# An antibody Fv against a HicA family toxin

The target was a bacterial HicA family toxin from a type II toxin-antitoxin system.

Target sequence: MAEGDTDLLELMRRTRRGWGQSDFDRLYRSFGFREITRPRAPHRVYVHPEFTELRATVGWHRALAKGYATTAVRLIDTLLSRQAEQEREEEKGDST

Starting Fv, with heavy chain (HC) and light chain (LC) each numbered sequentially: VH: EVQLVESGGGLVQPGGSLRLSCAASEFTISRYYMSWVRQAPGKGLEWVSVIYRNGVTSYADSVKGRFTISRDSSKNTLYLQMNSLRAEDTAVYYCARVTHSGRFDYWGQGTLVTVSS VL: DIQMTQPPSPLFASVGDRVTITCRASQSIYIALAWYQQKPGKAPKLLIYKAKLLQSGVPSRFSGSGSETEFTLTISSLQPDDFATYYCQQTFDNSLTFGQGTKVEIK

Here is the predicted structure of the unmutated complex.
Amino acid sequence: MAEGDTDLLELMRRTRRGWGQSDFDRLYRSFGFREITRPRAPHRVYVHPEFTELRATVGWHRALAKGYATTAVRLIDTLLSRQAEQEREEEKGDST
Amino acid sequence: EVQLVESGGGLVQPGGSLRLSCAASEFTISRYYMSWVRQAPGKGLEWVSVIYRNGVTSYADSVKGRFTISRDSSKNTLYLQMNSLRAEDTAVYYCARVTHSGRFDYWGQGTLVTVSS
Amino acid sequence: DIQMTQPPSPLFASVGDRVTITCRASQSIYIALAWYQQKPGKAPKLLIYKAKLLQSGVPSRFSGSGSETEFTLTISSLQPDDFATYYCQQTFDNSLTFGQGTKVEIK
Repeated sequence: MAEGDTDLLELMRRTRRGWGQSDFDRLYRSFGFREITRPRAPHRVYVHPEFTELRATVGWHRALAKGYATTAVRLIDTLLSRQAEQEREEEKGDST
Repeated sequence: EVQLVESGGGLVQPGGSLRLSCAASEFTISRYYMSWVRQAPGKGLEWVSVIYRNGVTSYADSVKGRFTISRDSSKNTLYLQMNSLRAEDTAVYYCARVTHSGRFDYWGQGTLVTVSS
Repeated sequence: DIQMTQPPSPLFASVGDRVTITCRASQSIYIALAWYQQKPGKAPKLLIYKAKLLQSGVPSRFSGSGSETEFTLTISSLQPDDFATYYCQQTFDNSLTFGQGTKVEIK
């Protein structure tokens, strides 16, 4: 549960290169993903605590940033779609 | 009107246990994130715990291993089981509804827990 | 862990004053900030979310601004009902951290 850095999401959607691990960490955390701590691993793993099938690995290789950005955009778009479906199934409330 | 009513507060000795309840009305608690927030006398707000819609839980470091958040959907009630209580746990405990964005949009009136010998 | 810092209490003001309350985050939180009002003996009440959006039913004299690490709550003309304690909260990640609060007291 978090607000979501939608500006960063849209930047990654438009430009999928030049991103580092800290950018993905910020993006995933801002959409409520949790980092799974791994001992001495060079990769970070992010899982959404409510939608646990939404899972990604982010490595330190900047050359692969396009692939990580493509994955992040798709996972977060899926999350937002899942959240919108839940809100439609519930009556419209003040929170929507 | 959305209402949250806490109960179960009282005086308890250090090392003791207490269970707080929060009865919800006008909404179904399992469709929302639910949280406990506490406030020591004269102090600020401190987040304690949250339960997600799917039942996943999270805790502040200060209470991990001692406190357990749970709910009973059939009674539309949130619980906080507090074990191994310490003097620093003395506070008013609020039950609150949390949006998927992390905002606390409805709060109960609070229930006072006093941990003292 | 994201730390939220508010200025020391109390802040003294008179009815009609423009009141500004600041909140600083220990790291960038985008616009993920909420403001709450709490009166003695009462639960907190959500005023502002996403740094600047007013919650339903909140008077328009309340406004919020800021992004990244520096945020402000402004009361354009303080009313008697506005003497209270104000808390900021980061909503950037799952840790949901509050500031210490800023009490607005009558001058």

All structures and effects on binding were computed by a predictive model, and none was measured.

## The loops around the target's N-terminus

Trial 1 combined HC Gly102Asn with LC Tyr30Phe. The glycine had grazed target Met1 and Ala2, while the tyrosine lay against target Gly4, Asp5 and Asp7 and hydrogen-bonded to Thr6. Predicted affinity fell, and the starting design remained the running best. The Fv docked differently, with LC Phe30 against target Arg34, Ile36, Val47, Pro49 and Thr52, and HC Asn102 without a stable partner. Either the lost hydroxyl or the added bulk may have unsettled the original arrangement.

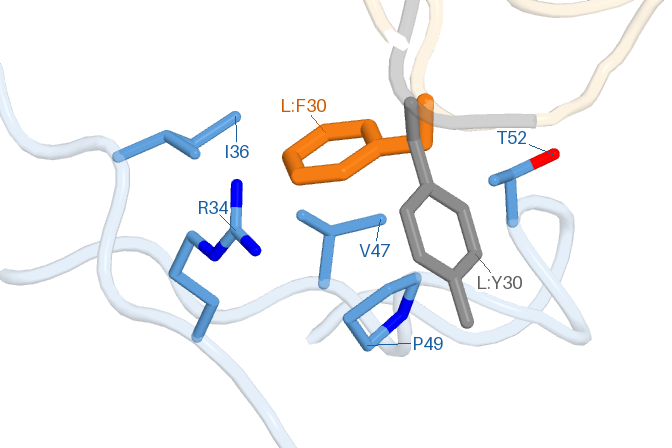
LC Tyr30Phe near target Arg34, Ile36, Val47, Pro49 and Thr52, with the old binder overlaid on the new pose (old side chain gray, new orange, target blue). The close-ups each come from a single predicted structure, whose polar contacts are dashed; some don't hold up in repeat predictions, and the text doesn't count them.

Trial 2 made HC His100Asn, HC Asp105Ala, LC Tyr30Arg and LC Asp93Asn. HC His100 had hydrogen-bonded to target Ala2 and Glu87, and HC Asp105 had no lasting contact. LC Tyr30 lay along target Gly4 to Asp7, and LC Asp93 touched Arg29. The variant scored below the running best. LC Arg30 formed salt bridges with target Asp5 and Asp7, but HC Asn100, though still hydrogen-bonded, no longer rested against Glu87, and HC Tyr52 left Met1. Lost packing may have outweighed the new charge pairs.

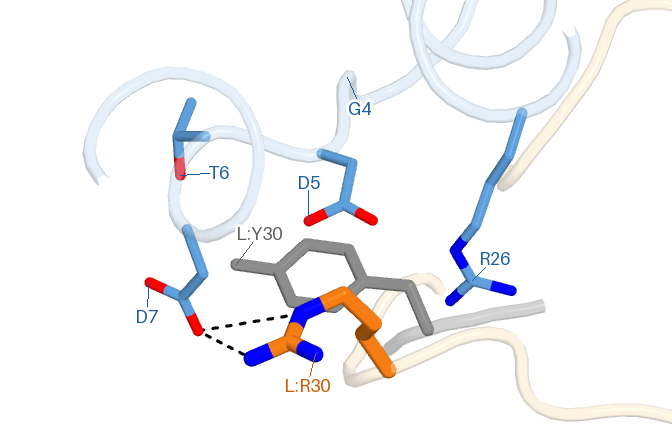
LC Tyr30Arg beside target Gly4, Asp5, Thr6, Asp7 and Arg26.

Trial 3 paired HC Arg31Asn, at the fringe of target Glu89 and Glu90, with LC Asp93Asn, against target Arg29. The calculation strongly disfavored the pair. No reliable complex emerged, a result that these modest contacts do not explain.

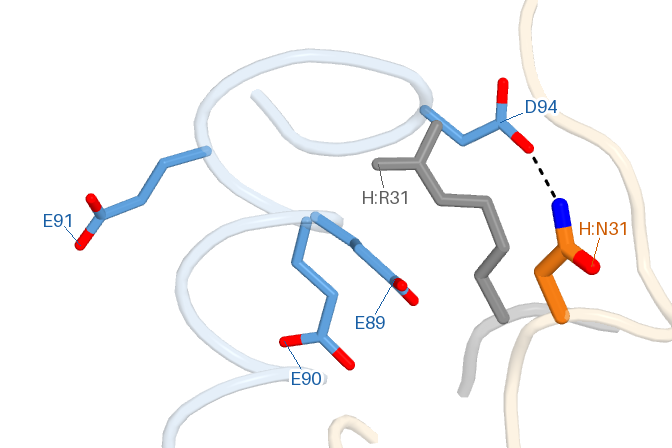
HC Arg31Asn near target Glu89, Glu90, Glu91 and Asp94.

Trial 4 introduced HC Val50Ile and HC Arg103Leu. The valine had touched target Met1, and the arginine had formed a salt bridge with target Glu3. Predicted affinity was lower. HC Ile50 still met the methionine, whereas HC Leu103 hardly reached the glutamate, making the lost salt bridge the likelier cause.

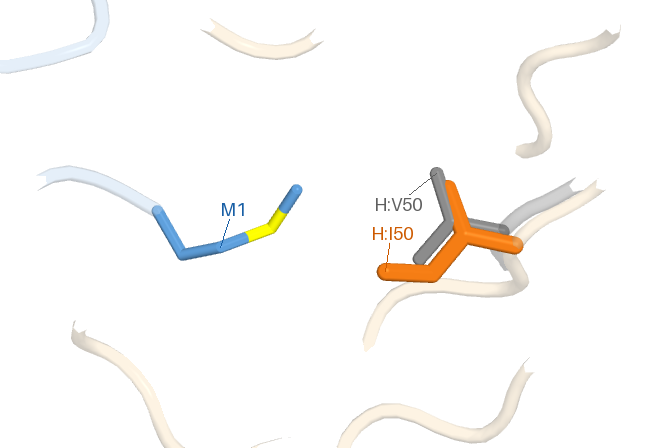
HC Val50Ile beside target Met1.

Trial 5 combined HC Val50Tyr, HC Tyr52Gly, HC Ser101Ile and LC Tyr30Asn. HC Val50 and Tyr52 had flanked target Met1, the latter also touching Pro49. HC Ser101 met target Glu3, and LC Tyr30 met Gly4 to Asp7. This design scored far below the running best. It could not be placed with confidence, perhaps because the methionine's pocket was crowded on one side and opened on another.

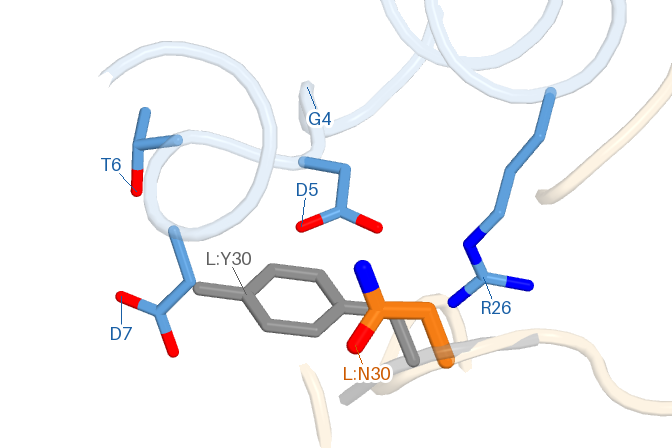
LC Tyr30Asn overlaid on the earlier pose, near target Gly4 to Asp7 and Arg26.

Trial 6 tested HC Val56Trp and HC Ser101Thr, where the valine had skimmed target Pro49 and the serine had rested against Glu3. Predicted affinity was essentially unchanged, and neither replacement was kept. HC Trp56 made fuller contact with the proline, and HC Thr101 preserved the contact with the glutamate. Extra packing at the edge apparently offered little in this combination.

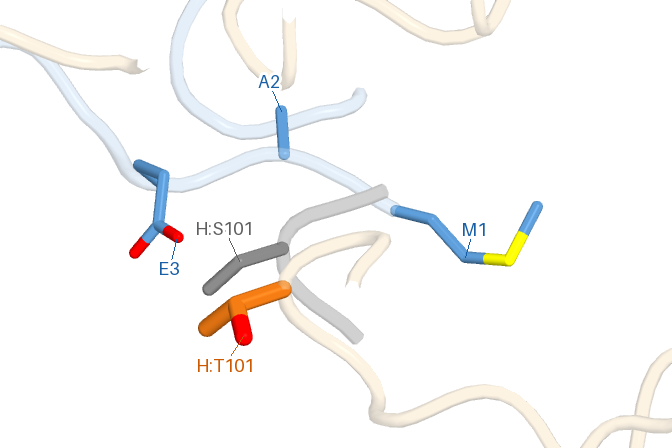
HC Ser101Thr beside target Met1, Ala2 and Glu3.

Trial 7 made HC Ser101Gly, LC Ser28Pro, LC Ala32Asn and LC Thr91Ser. LC Ser28 had hydrogen-bonded to target Arg26. The other residues had surrounded target Glu3, with LC Thr91 bonding to both its backbone and its side chain. Predicted affinity fell sharply. The model found no dependable pose, possibly because the replacements reshaped the space around the glutamate while proline removed a hydrogen-bonding hydroxyl.

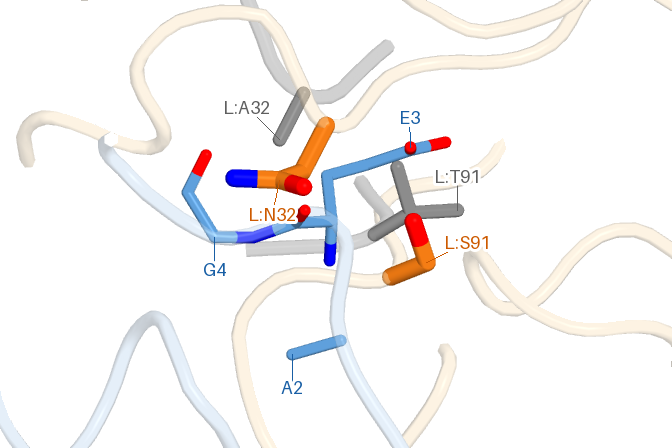
LC Ala32Asn and LC Thr91Ser overlaid on the earlier pose, near target Ala2, Glu3 and Gly4.

## The aromatic side chains of the binding site

Trial 8 brought together HC Tyr32Pro, HC Tyr52Leu, LC Tyr30Asn and LC Phe92Gln. On the target, these rings had respectively brushed Glu90, touched Met1 and Pro49, lined Gly4 to Asp7, and met Arg26 and Ser30. The set was heavily disfavored by the calculation. The pose shifted, bringing LC Asn30 to target Glu3 and LC Gln92 to Ala2. HC His100 moved its backbone bond from target Ala2 to Met1, and HC Arg53 moved its salt bridge from target Glu50 to Glu89. Together, the rings had probably helped hold the target in register.

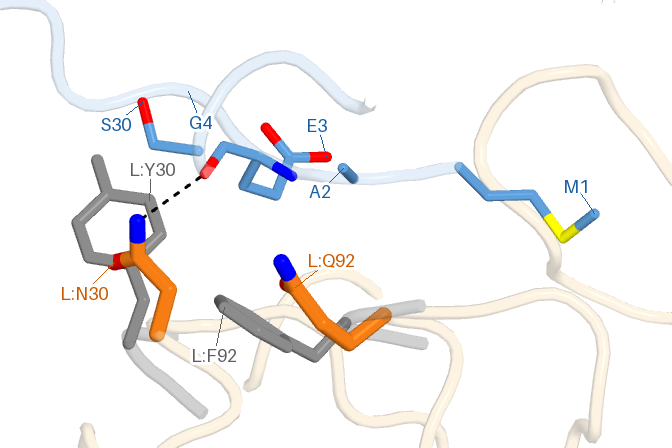
LC Phe92Gln and LC Tyr30Asn near target Met1 to Gly4 and Ser30, with the old binder overlaid on the new pose.

Trial 9 paired HC Tyr33Leu with LC Ile29Glu. The tyrosine had lain against target Met1 and hydrogen-bonded to Glu50, while the isoleucine only grazed target Arg26. Predicted affinity was much lower. No trustworthy complex was obtained. Leucine cannot supply that hydrogen bond, although a charge in place of isoleucine may also have disturbed the LC loop.

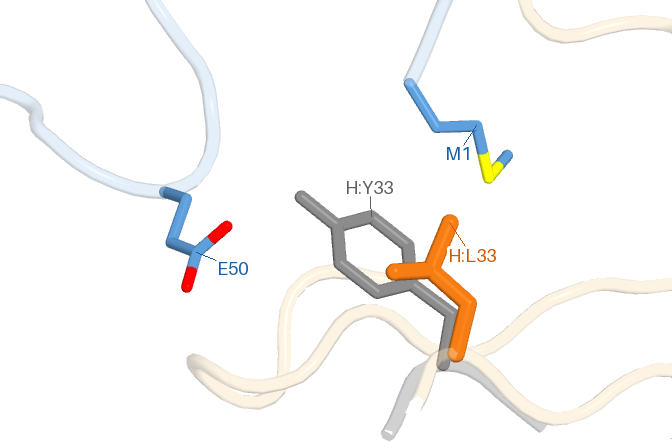
HC Tyr33Leu overlaid on the earlier pose, beside target Met1 and Glu50.

## The contacts with target Glu3, Asp7 and Glu50

Trial 10 introduced LC Tyr30His and LC Lys50Arg. The tyrosine had run along target Gly4 to Asp7, and the lysine had touched Glu3 without forming a salt bridge. Predicted affinity rose, and this variant became the running best. LC His30 lay against target Asp5 and hydrogen-bonded to Asp7. LC Arg50 formed a salt bridge with target Glu3 and bonded to its backbone, as arginine's broad guanidinium group allows. These gains apparently outweighed the loss of the LC Thr91 bond to the Glu3 side chain and of the HC Tyr52 contact with target Met1. Neither replacement was tested alone.

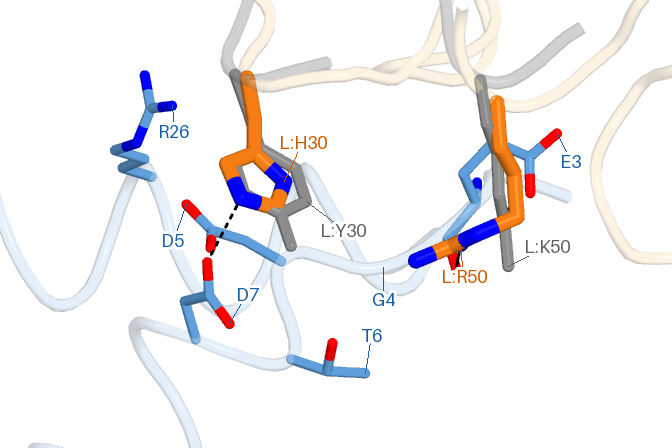
LC Tyr30His and LC Lys50Arg near target Glu3 to Asp7 and Arg26.

Trial 11 added HC Asn54His, HC Gly102Ala, LC Gln27Lys and LC Thr91Ala to that design. HC Asn54 had bonded to the backbone of target Pro49 and Glu50, and HC Gly102 sat near Met1 and Ala2. LC Gln27 had no regular partner, and LC Thr91 held target Glu3. The result scored well below the running best, a large drop. HC Ala102 touched target Met1, but HC His54 lost the bond to Glu50, and LC Ala91 retained only its backbone bond to Glu3. A looser fit at both glutamates may have been responsible.

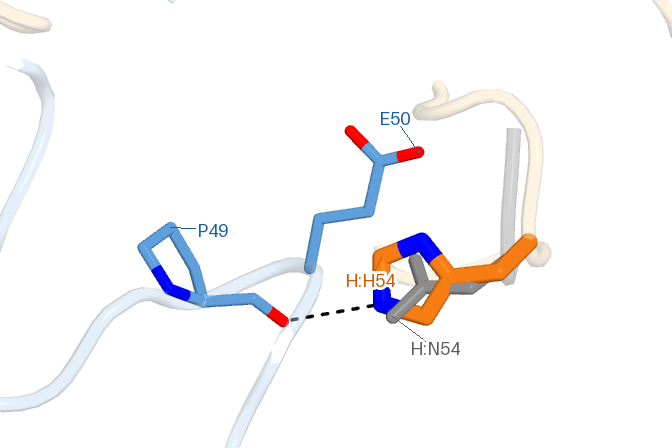
HC Asn54His beside target Pro49 and Glu50.

Trial 12 combined HC Phe27Leu, marginally in contact with target Asp94, and LC Thr91Val, against target Glu3. The calculation disfavored this pair. HC Leu27 had no stable contact, but LC Val91 kept the threonine's packing and backbone bond, and HC Tyr52 and Val98 gained contact with target Met1. The contacts offer no clear explanation.

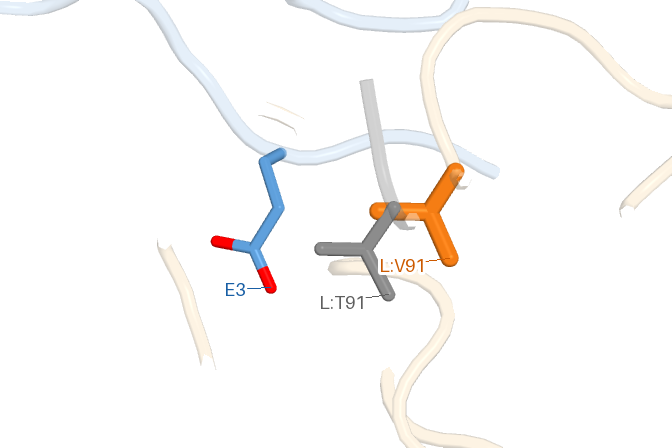
LC Thr91Val beside target Glu3.

## The HC loops along the target's C-terminal helix

Trial 13 made HC Arg31His, HC Tyr32Trp, HC Ser101Thr and LC Phe92Gly. In the running best, HC Arg31 skirted the target's last helix, while HC Tyr32 touched its Glu90 and bonded to Asp94. HC Ser101 met target Glu3, and LC Phe92 met Arg26 and Ser30. The variant scored above the running best and took its place.

HC Trp32 and Thr99 now rested on target Glu90, and HC His100 gained a backbone bond to Glu90 while losing its bond to Glu87. HC Thr101 touched target Ala2 and hydrogen-bonded to Glu3, whereas HC His31 and LC Gly92 made little or no contact. A closer fit to both the helix and the N-terminus was a plausible reason. The threonine cannot be credited alone, particularly as it was part of the neutral pair in trial 6.

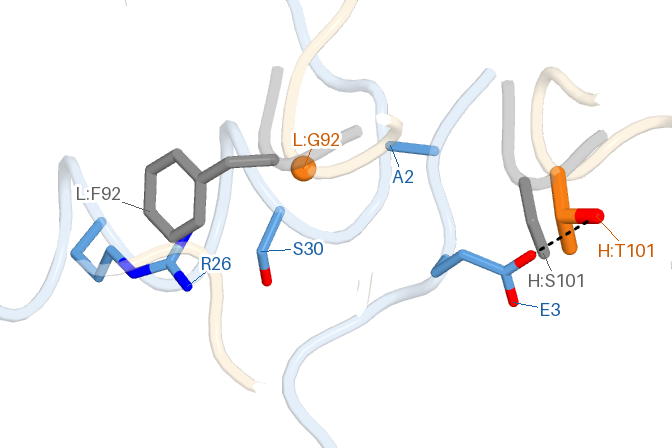
HC Ser101Thr and LC Phe92Gly near target Ala2, Glu3, Arg26 and Ser30.

Trial 14 tested HC Trp32Tyr, HC Ser58Glu, HC His100Asn and LC Ala32Ser. HC Trp32 had covered target Glu90, and HC Ser58 had no steady partner. HC His100 spanned target Gln83, Gln86, Glu87 and Glu90, and LC Ala32 touched Glu3. Predicted affinity fell steeply. HC Tyr32 bonded to target Asp94, HC Glu58 paired with Arg34, and LC Ser32 stayed against Glu3. However, HC Asn100 bonded to target Ala2 and Glu87 without lying along the helix, and HC Thr101 lost its bond to Glu3. As in trial 2, an amide seemed a poor substitute for the histidine ring, though neither trial isolated it.

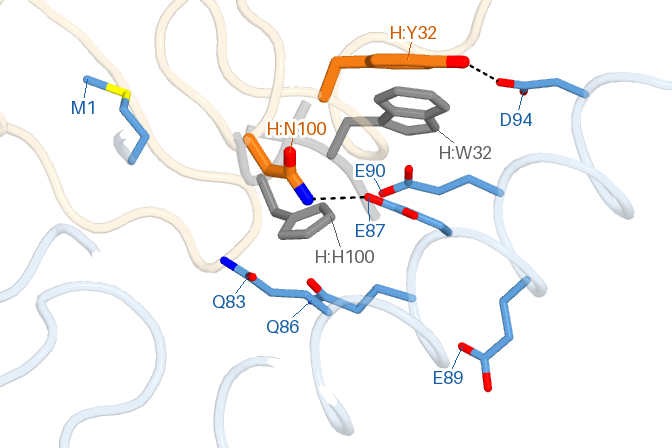
HC His100Asn and HC Trp32Tyr near target Met1, Gln83, Gln86, Glu87, Glu89, Glu90 and Asp94.

## The pockets for target Met1 and Glu3

Trial 15 paired HC Val50Ile, against target Met1, with HC Gly102Trp, just within reach of Met1 and Ala2. The pair was strongly disfavored by the calculation. The binding mode became uncertain. Since the isoleucine had preserved its contact in trial 4, crowding by tryptophan was the more likely cause.

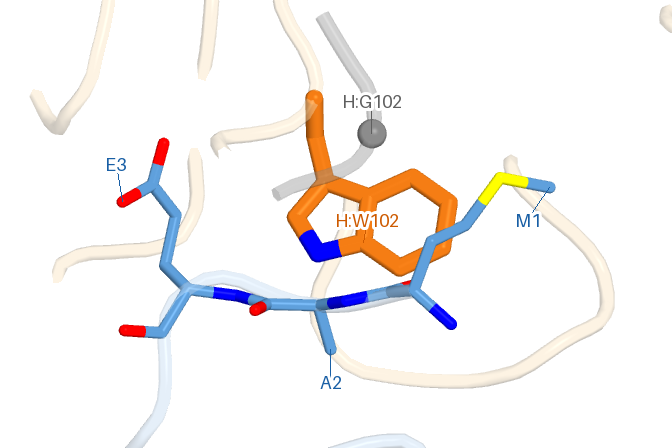
HC Gly102Trp overlaid on the earlier pose, near target Met1, Ala2 and Glu3.

Trial 16 combined HC Tyr33Pro, HC Tyr52Pro, HC Arg103Gly and LC Asp93Thr. Between them, the tyrosines had contacted target Met1, Pro49 and Glu50. HC Arg103 by now paired with target Asp94, and LC Asp93 touched Arg29. Predicted affinity was far lower. The model settled on no convincing complex, plausibly because the rings and salt bridge were gone and the prolines strained the backbone.

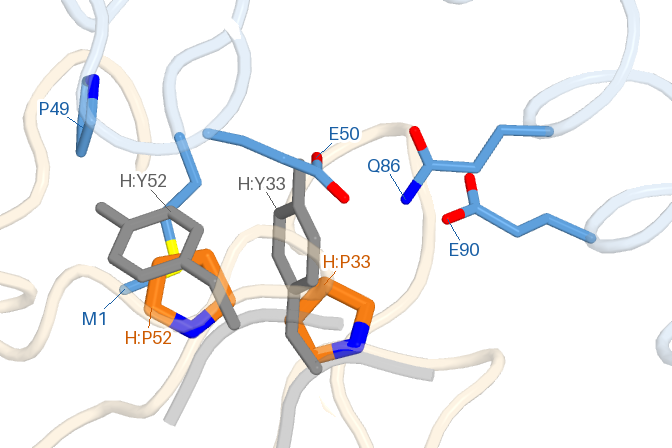
HC Tyr33Pro and HC Tyr52Pro overlaid on the earlier pose, near target Met1, Pro49, Glu50, Gln86 and Glu90.

Trial 17 introduced LC Ala32Tyr and LC Arg50His. Both old residues had touched target Glu3, and the arginine had formed salt bridges with Glu3 and Glu87. The variant scored far below the running best. It could not be docked reliably. Tyrosine may have filled the space that Glu3 needed, while the shorter, mostly neutral histidine was unlikely to bridge the glutamates.

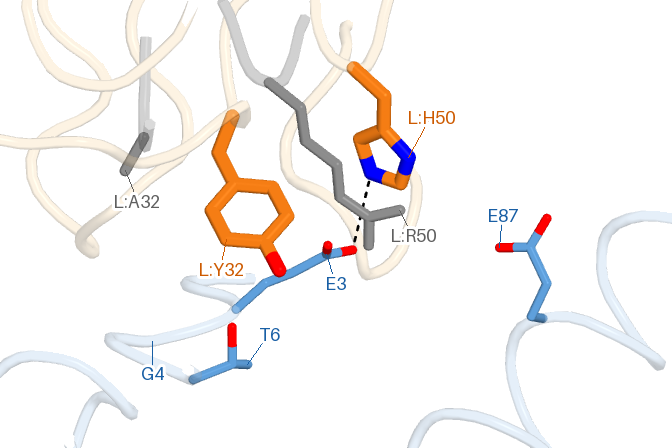
LC Arg50His and LC Ala32Tyr near target Glu3, Gly4, Thr6 and Glu87.

## The whole interface

The overall best design came from trial 13, and its predicted affinity was far higher than that of the start. It carried LC Tyr30His and Lys50Arg from trial 10, together with HC Arg31His, HC Tyr32Trp, HC Ser101Thr and LC Phe92Gly. Its interface was modelled with confidence.

Final Fv: VH: EVQLVESGGGLVQPGGSLRLSCAASEFTISHWYMSWVRQAPGKGLEWVSVIYRNGVTSYADSVKGRFTISRDSSKNTLYLQMNSLRAEDTAVYYCARVTHTGRFDYWGQGTLVTVSS VL: DIQMTQPPSPLFASVGDRVTITCRASQSIHIALAWYQQKPGKAPKLLIYRAKLLQSGVPSRFSGSGSETEFTLTISSLQPDDFATYYCQQTGDNSLTFGQGTKVEIK

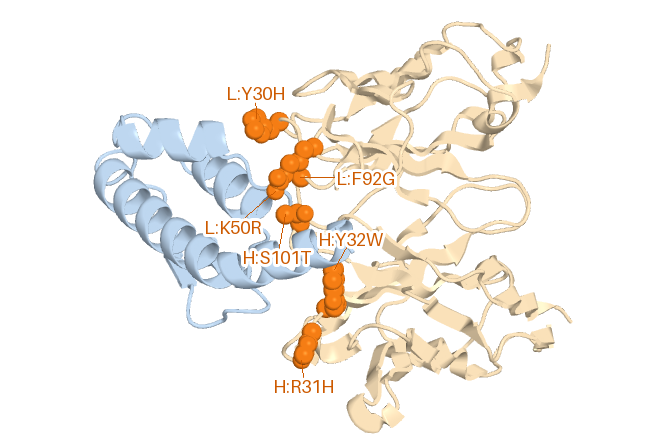
The final complex, with the target pale blue, the binder pale orange and side chains that differ from the start as orange spheres.

The predictions favored a binder that held the target's N-terminus and its acidic C-terminal helix together. Target Met1 was suited by aromatic and aliphatic walls from HC Tyr33, HC Val50 and LC Leu96, while HC His100, LC Thr91 and LC Asn94 bonded to the N-terminal backbone. The acidic residues were matched by hydrogen-bond donors and positive charges: LC Arg50 and HC Thr101 at target Glu3, LC His30 at Asp7, and HC Tyr33, Arg53 and Asn54 at Glu50. Along the helix, the favored design placed rings at HC 32 and 100 and an arginine at HC 103.

The calculation disfavored variants that enlarged HC Gly102 or LC Ala32, removed the rings at HC 33, 52 or 100, or replaced HC Arg103 or LC Thr91. Because replacements always came in groups, these preferences remain inferences. New salt bridges did not raise predicted affinity in variants that also gave up the packing of HC His100 against the helix.